# Refining a minibinder against UreE

A phenylalanine on a strand of UreE, a urease accessory protein from Metabacillus fastidiosus, offers a binder a broad aromatic surface. Here a 66-residue minibinder that covers it is changed one or two residues at a time. Every complex described is a computed model, and every binding outcome is a prediction rather than a measurement.

Target sequence: MIIEKIVTNLEQMDQAEIEKRHIEKVYLESSDLVKRIQRVKTDHGKEVGIRLKDPRDLIAGDVLYMDDKNMIVIDVLSDDLIIITPRSLNEMGVIAHQLGNRHLPAQFENDEMLVQYDYLVEELLEELHIPYKREERKVKQAFRHIGHSHG

Starting binder: QNSFVFAQYVKGEKGIAFAVLKNDNTKIFFFEKKGKVKLIKVEAKGKTFEEILKEADKRAEEILKQ

A model of the two together, with the target as the first chain:
């Protein structure tokens, strides 16, 4: 089966429409969400070719296939994250500047700054006395690096 | 390209900073409330900078009233 277009996302669906269907999952690492062309397997062993024509990343909850009884959905595996909760704009500015200098991508959700675990980032936050926690969490979208295209 | 651009703008007592993500029509504004940094995401596509700031200010004011 070849998928050229994302049907919808679970967040855009009525809960009743979701619950009436069997869900077959494709588990992806967050780093694989940027791959618009890839061969994957569902949790039932079905082989699926993804070849998106639209220039967008996959995101968690994307529906690859849907009929009246079944759907195939992207589920993202957890990342080991540092969750940063600065107390002031000065703290936000300092940590954002330091992470930017290291070319480390971040996401921002629910008043939190999310980065992938890195012991040097943890040491930096300890030195700066900026509040954070370490937590495994499913992200909705990939972390993207500046200059990711490595020839 | 994916980039993180930090700029700090201080307006009165609020203070505003934002980050710009590559190929993203979303601007992220930060402001401080009670020792916490709050985040405001504003859709920027098709809007002037003035419109974006007005929306961010409105939402910041709503958060401050909580």

That phenylalanine, target F108, is surrounded by binder F4, I28, F30 and L39. Binder E32 and V37 meet the target's P86 to L89 stretch, while binder K38 and K41 form salt bridges with target D111 and E109, respectively.

## F30Y+K41E

Binder F30, on strand 3, rests against target M92 and F108. K41, on strand 4, pairs with target E109 and hydrogen bonds to the F108 backbone. When F30Y+K41E is introduced into the starting design, predicted binding declines, and no reliable complex emerges. A buried hydroxyl, repulsion from E109, or both could be responsible.

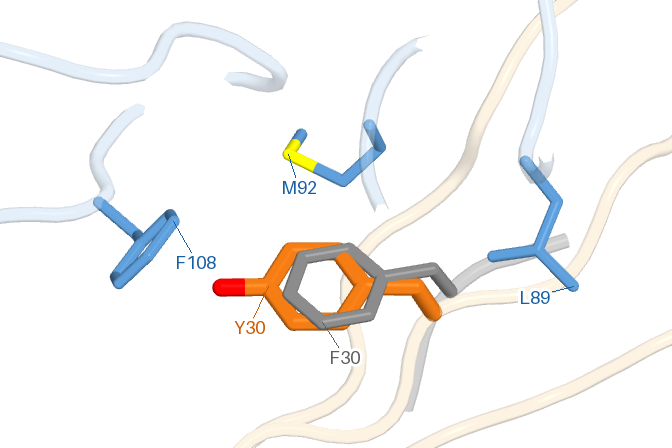
F30Y, with the old side chain in gray, the new one in orange, and target L89, M92 and F108 in blue. These views use one predicted model apiece and draw its polar contacts as dashes; only those that persist from model to model count as bonds in the text.

## I28V+V37T

Binder I28, on strand 3, touches target F108, while V37, on strand 4, lies against target P86 and S88. Scoring places I28V+V37T below the starting design in predicted binding, with its placement uncertain. Both changes remove nonpolar surface, so either may weaken the packing.

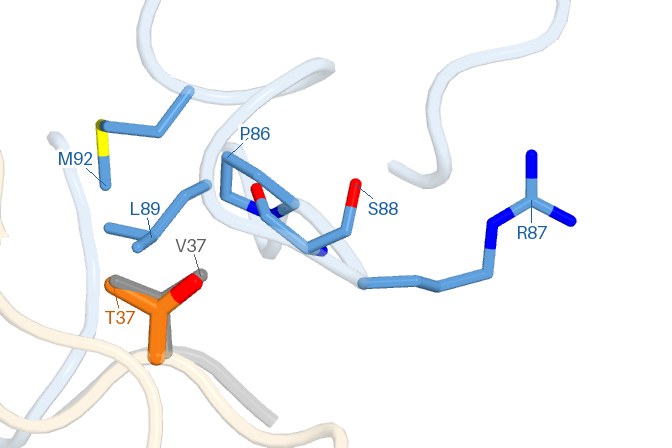
V37T beside target P86, R87, S88, L89 and M92.

## K41I

This change swaps the binder lysine that pairs with target E109 for a branched hydrocarbon. The K41I variant should bind about as well as the starting design, which is retained. I41 leans on target F108, and binder N2 gains a hydrogen bond to the target's R144 backbone, perhaps offsetting the lysine's lost polar contacts.

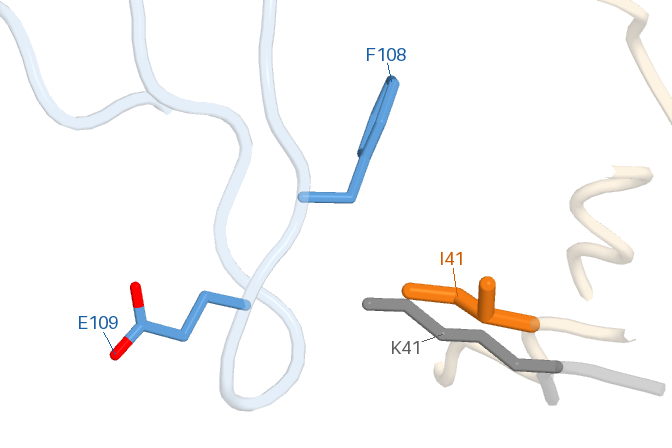
K41I with target F108 and E109.

## F30V

Valine replaces the binder ring that spans target M92 and F108. With F30V in place, predicted binding falls, and the binder has no well-defined position. Valine is still hydrophobic, but probably too short to fill the same space.

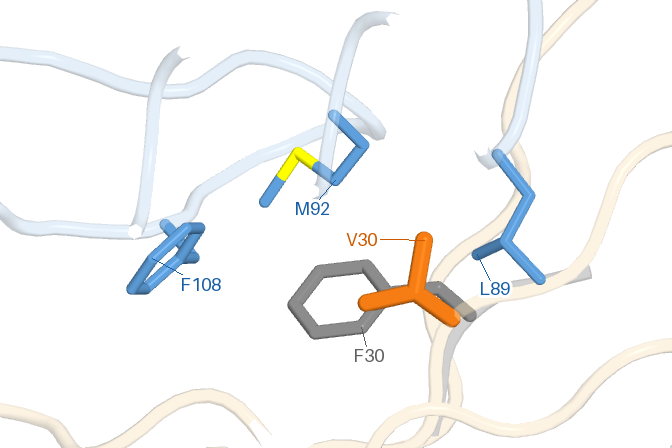
F30V near target L89, M92 and F108.

## N23Q+L64K

Neither binder N23, on strand 2, nor L64, on the helix, makes steady contact with the target. The predicted effect of N23Q+L64K is an improvement, making this the best design so far.

Q23 hydrogen bonds to target D57 and rests against R144, while K64 makes no lasting contact. Binder F6 also picks up target M92 and A96, and binder E32 settles against target L89. Glutamine's longer reach is a plausible cause, but neither change is tested alone.

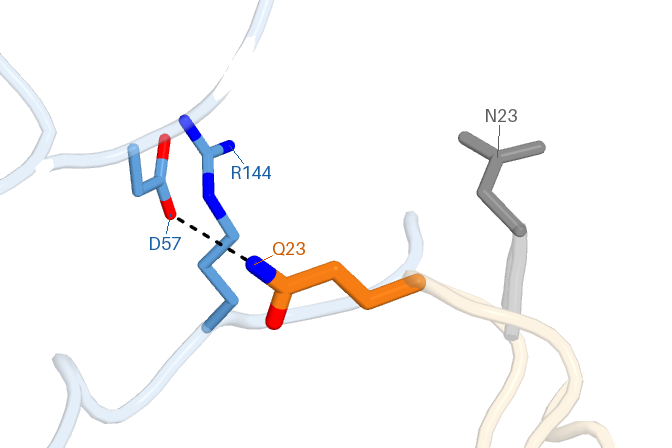
N23Q with target D57 and R144.

## Y9E+F30Y

Binder Y9, on strand 1, has no regular target partner, whereas F30 covers target M92 and F108. Engineered into the best design so far, Y9E+F30Y greatly loosens predicted binding and leaves no dependable complex. Both variants containing F30Y fare poorly, which casts suspicion on the hydroxyl, although each carries a second change.

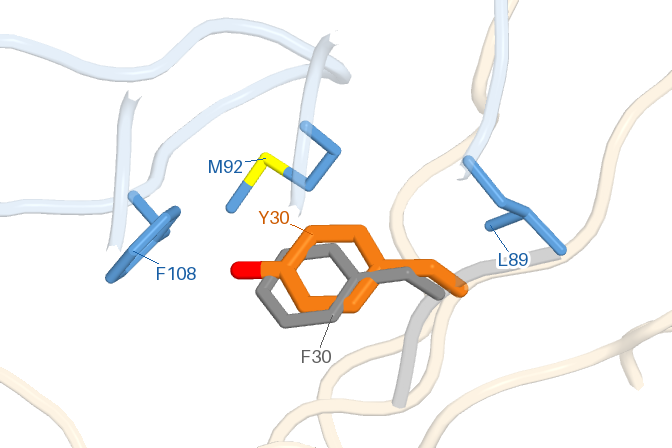
F30Y among target L89, M92 and F108.

## A17E

Binder A17, on strand 2, only grazes target L89. When A17E is introduced, predicted binding improves greatly, and the change is carried forward. E17 itself still hardly reaches L89, though binder F4 gains contact with target L99. The contacts at position 17 do not explain so large a gain.

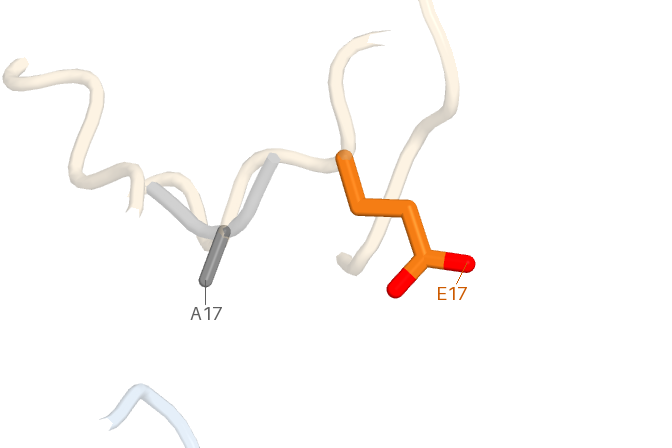
A17E, with the old binder laid onto the new pose and no target residue close enough to draw.

## V5K+E32Y

Binder V5, on strand 1, has no steady target contact. E32, on strand 3, lies against target S88 and L89 and hydrogen bonds to the L89 backbone. The prediction puts V5K+E32Y far below the best design so far, without a trustworthy pose. A carboxylate suits the exposed backbone amides at the start of a helix, where L89 sits, and tyrosine probably cannot substitute. V5K may also contribute.

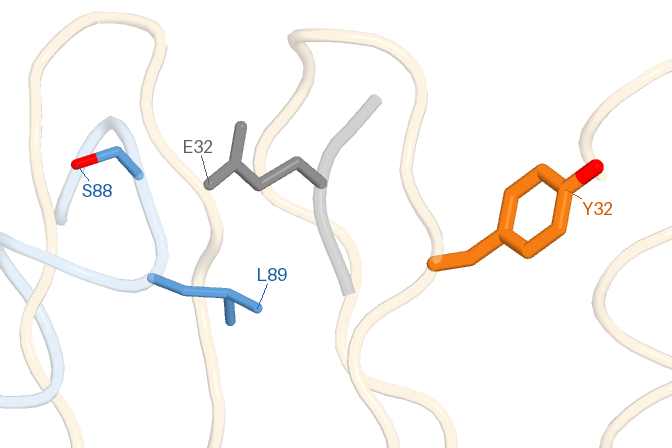
E32Y by target S88 and L89, with the variant laid onto the earlier pose.

## K36R

Binder K36, on strand 4, brushes target P86 and R87. The K36R variant is expected to bind much like the best design so far, and it is not adopted. Arginine keeps the same marginal contacts, consistent with one flexible, positive side chain standing in for another.

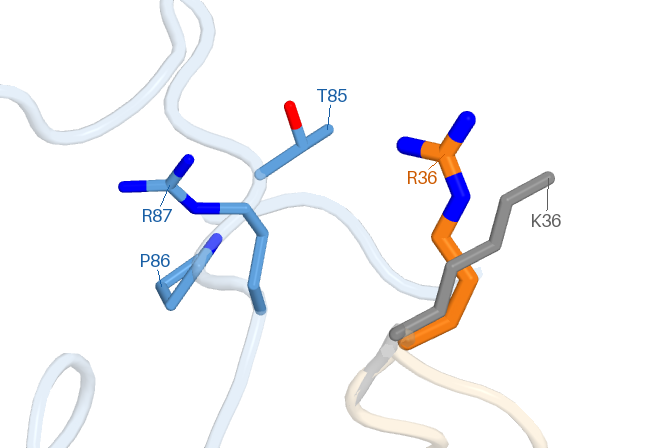
K36R near target T85, P86 and R87.

## K36W

The same lysine, at the fringe of target P86 and R87, now becomes tryptophan. With K36W in place, computed binding falls sharply, and no convincing complex forms. The bulky, rigid ring may fit poorly here, or the lost charge may matter.

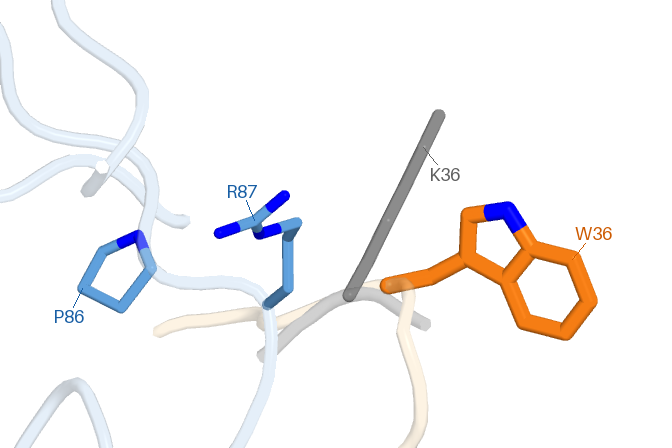
K36W by target P86 and R87, with the variant laid onto the earlier pose.

## F18I+E32P

Binder F18, on strand 2, scarcely meets target L89, whose backbone binder E32 holds. The modelled effect of F18I+E32P is a large reduction in binding, with the pose left uncertain. Proline removes the carboxylate and may distort strand 3, while losing F18 could disturb the binder's own packing.

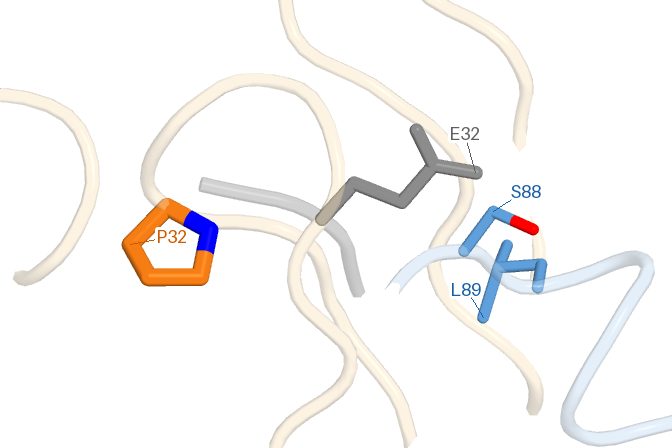
E32P by target S88 and L89, with the variant laid onto the earlier pose.

## E17L

Binder E17 lies just within reach of target L89. Built into the best design so far, E17L markedly loosens predicted binding. Leucine gains no real grip on L89, the binder shifts, and its F4 loses target L99. Position 17 may therefore act indirectly, by influencing how the binder sits.

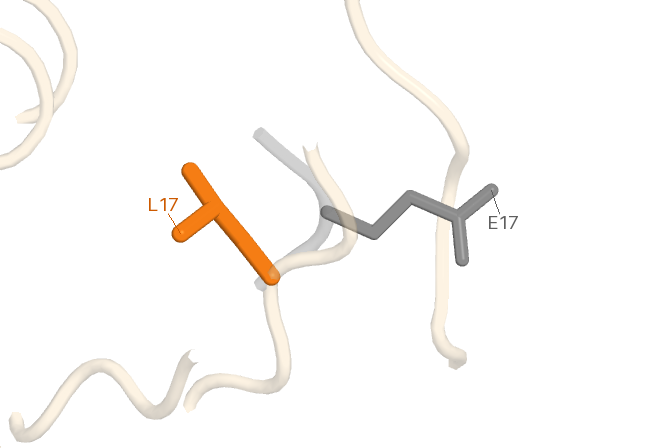
E17L, with the old binder laid onto the new pose and no target residue near enough to show.

## A19V

Binder A19, also on strand 2, makes only glancing contact with target L89. When A19V is introduced, predicted binding improves, giving a new best design so far.

V19 nestles against L89 and G93 on the target helix. Glycine has no side chain, so it likely leaves a hollow that valine fills. Binder F4 gains target M113, binder L21 gains target A96, and binder Q23 hydrogen bonds to the target's A106 backbone, although binder F6 loses target M92 and G93.

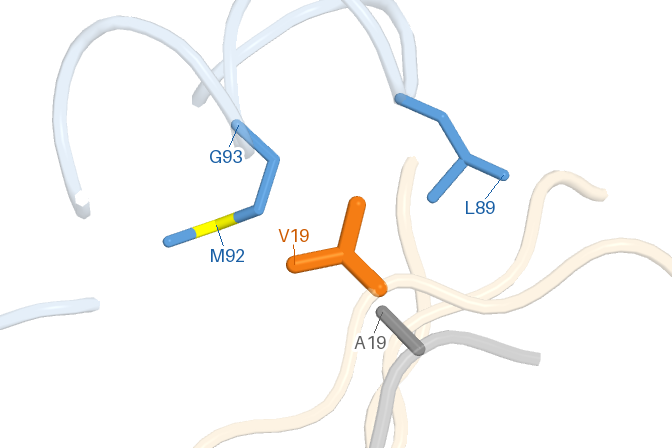
A19V with target L89, M92 and G93.

## E17D+F30E

Binder E17 skims target L89, and F30 sits against target M92 and F108. Scoring places E17D+F30E far below the best design so far in predicted binding, with no credible arrangement. Burying a charge among nonpolar residues is probably costly, though the shorter acid at position 17 may share the blame.

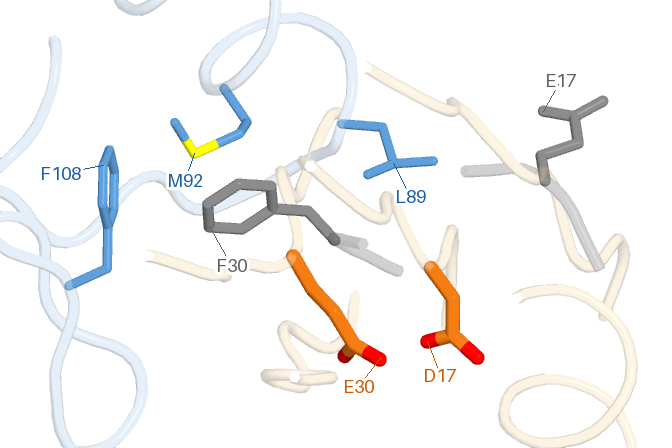
E17D+F30E with target L89, M92 and F108, the variant laid onto the earlier pose.

## E32S

Serine replaces the binder glutamate that contacts target S88 and the L89 backbone. The E32S variant is predicted to bind far less avidly than the best design so far. S32 loses the hydrogen bond and keeps only a faint contact with L89. This single change suggests that polarity is insufficient without glutamate's length or charge.

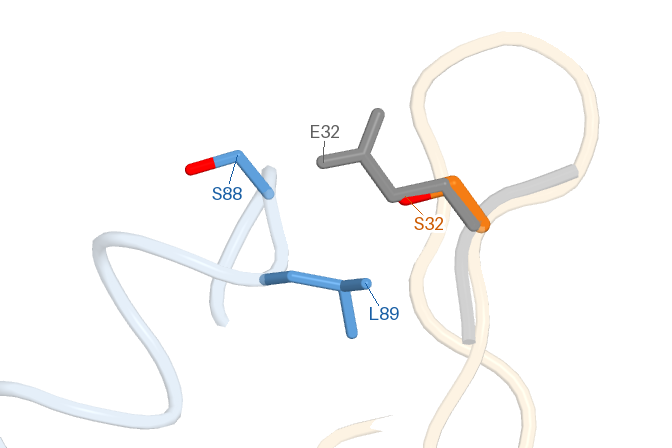
E32S beside target S88 and L89.

## E17R

This change reverses the charge of binder E17, at the margin of target L89. With E17R in place, expected binding falls. R17 touches L89 just as lightly, so the contacts again leave the preference for glutamate unexplained.

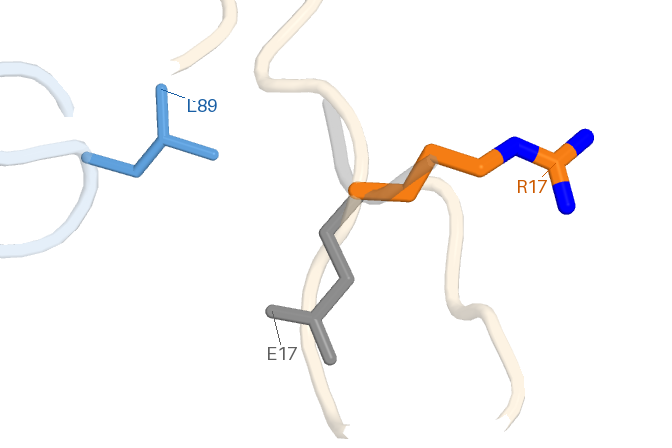
E17R near target L89.

## G35A

Binder G35, in the loop between strands 3 and 4, lightly touches target R87. The predicted effect of G35A is a steep reduction in binding, with no reliable placement. The turn may need backbone angles that favor glycine, or may lack room for a methyl group.

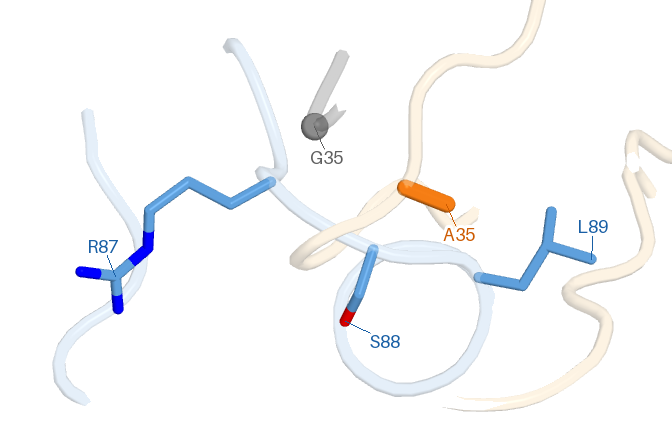
G35A by target R87, S88 and L89, with the variant laid onto the earlier pose.

## L39P+K41P

On binder strand 4, L39 touches target F108 and makes a backbone hydrogen bond to target D111, while K41 engages target F108 and E109. Engineered into the best design so far, L39P+K41P severely weakens modelled binding.

P39 keeps only its packing against D111, and P41 has no steady contact. Binder F4 and Q23 both lose target F108, although binder V37 gains target M92. Prolines lack the backbone NH, so they likely disrupt the strand.

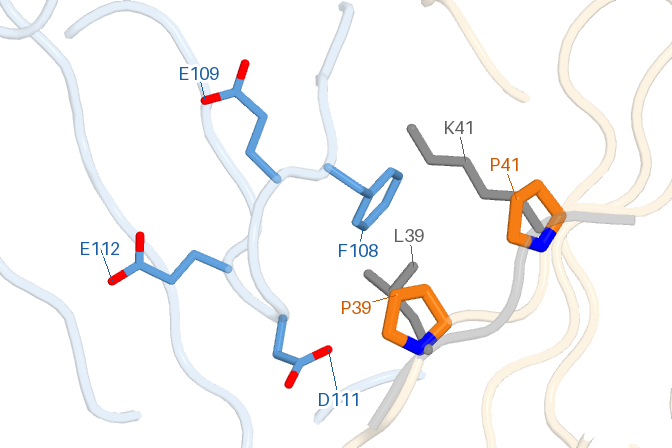
L39P+K41P with target F108, E109, D111 and E112.

## V19I+L21F

On binder strand 2, V19 meets target L89 and G93, and L21 meets target A96 and F108. When V19I+L21F is introduced, predicted binding declines. I19 trades G93 for target M92, which F21 also reaches. Binder F4 gains target H103 but loses A96, L99 and A106. Together, the larger side chains may overfill the interface and displace F4.

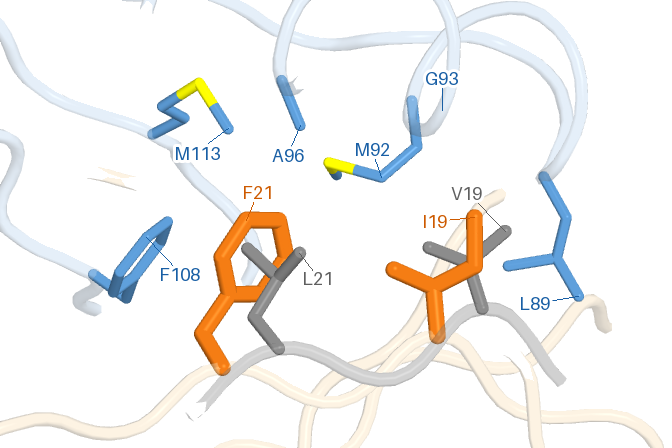
V19I+L21F among target L89, M92, G93, A96, F108 and M113.

## The resulting design

The best design overall carries A17E+A19V+N23Q+L64K. It is predicted to bind far better than the start, and its interface is modelled with confidence.

Final binder: QNSFVFAQYVKGEKGIEFVVLKQDNTKIFFFEKKGKVKLIKVEAKGKTFEEILKEADKRAEEIKKQ

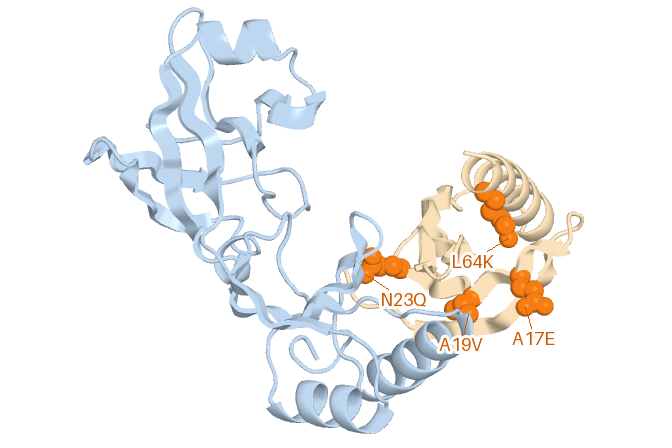
The final complex, with the target pale blue, the binder pale orange, and side chains that differ from the start as orange spheres.

## What UreE wants from a binder

The predictions favor a nonpolar cover over target F108 and the neighboring helix, built from binder F4, L21, I28, F30 and L39. Phenylalanine suits position 30, and valine at 19 fits against target L89 and G93.

Around that core, they favor glutamate at binder position 32 to hold the target's L89 backbone, glycine at 35 and, for unclear reasons, glutamate at 17. In the final model, binder N2 and Q23 hydrogen bond to the target's A106 backbone, and binder K38 and K41 pair with target D111 and E109. Isoleucine is tolerated at 41, as is arginine at 36.

The predictions argue against shrinking binder positions 30 or 32, placing tryptophan at 36, enlarging 19 and 21 together, or putting a pair of prolines into strand 4.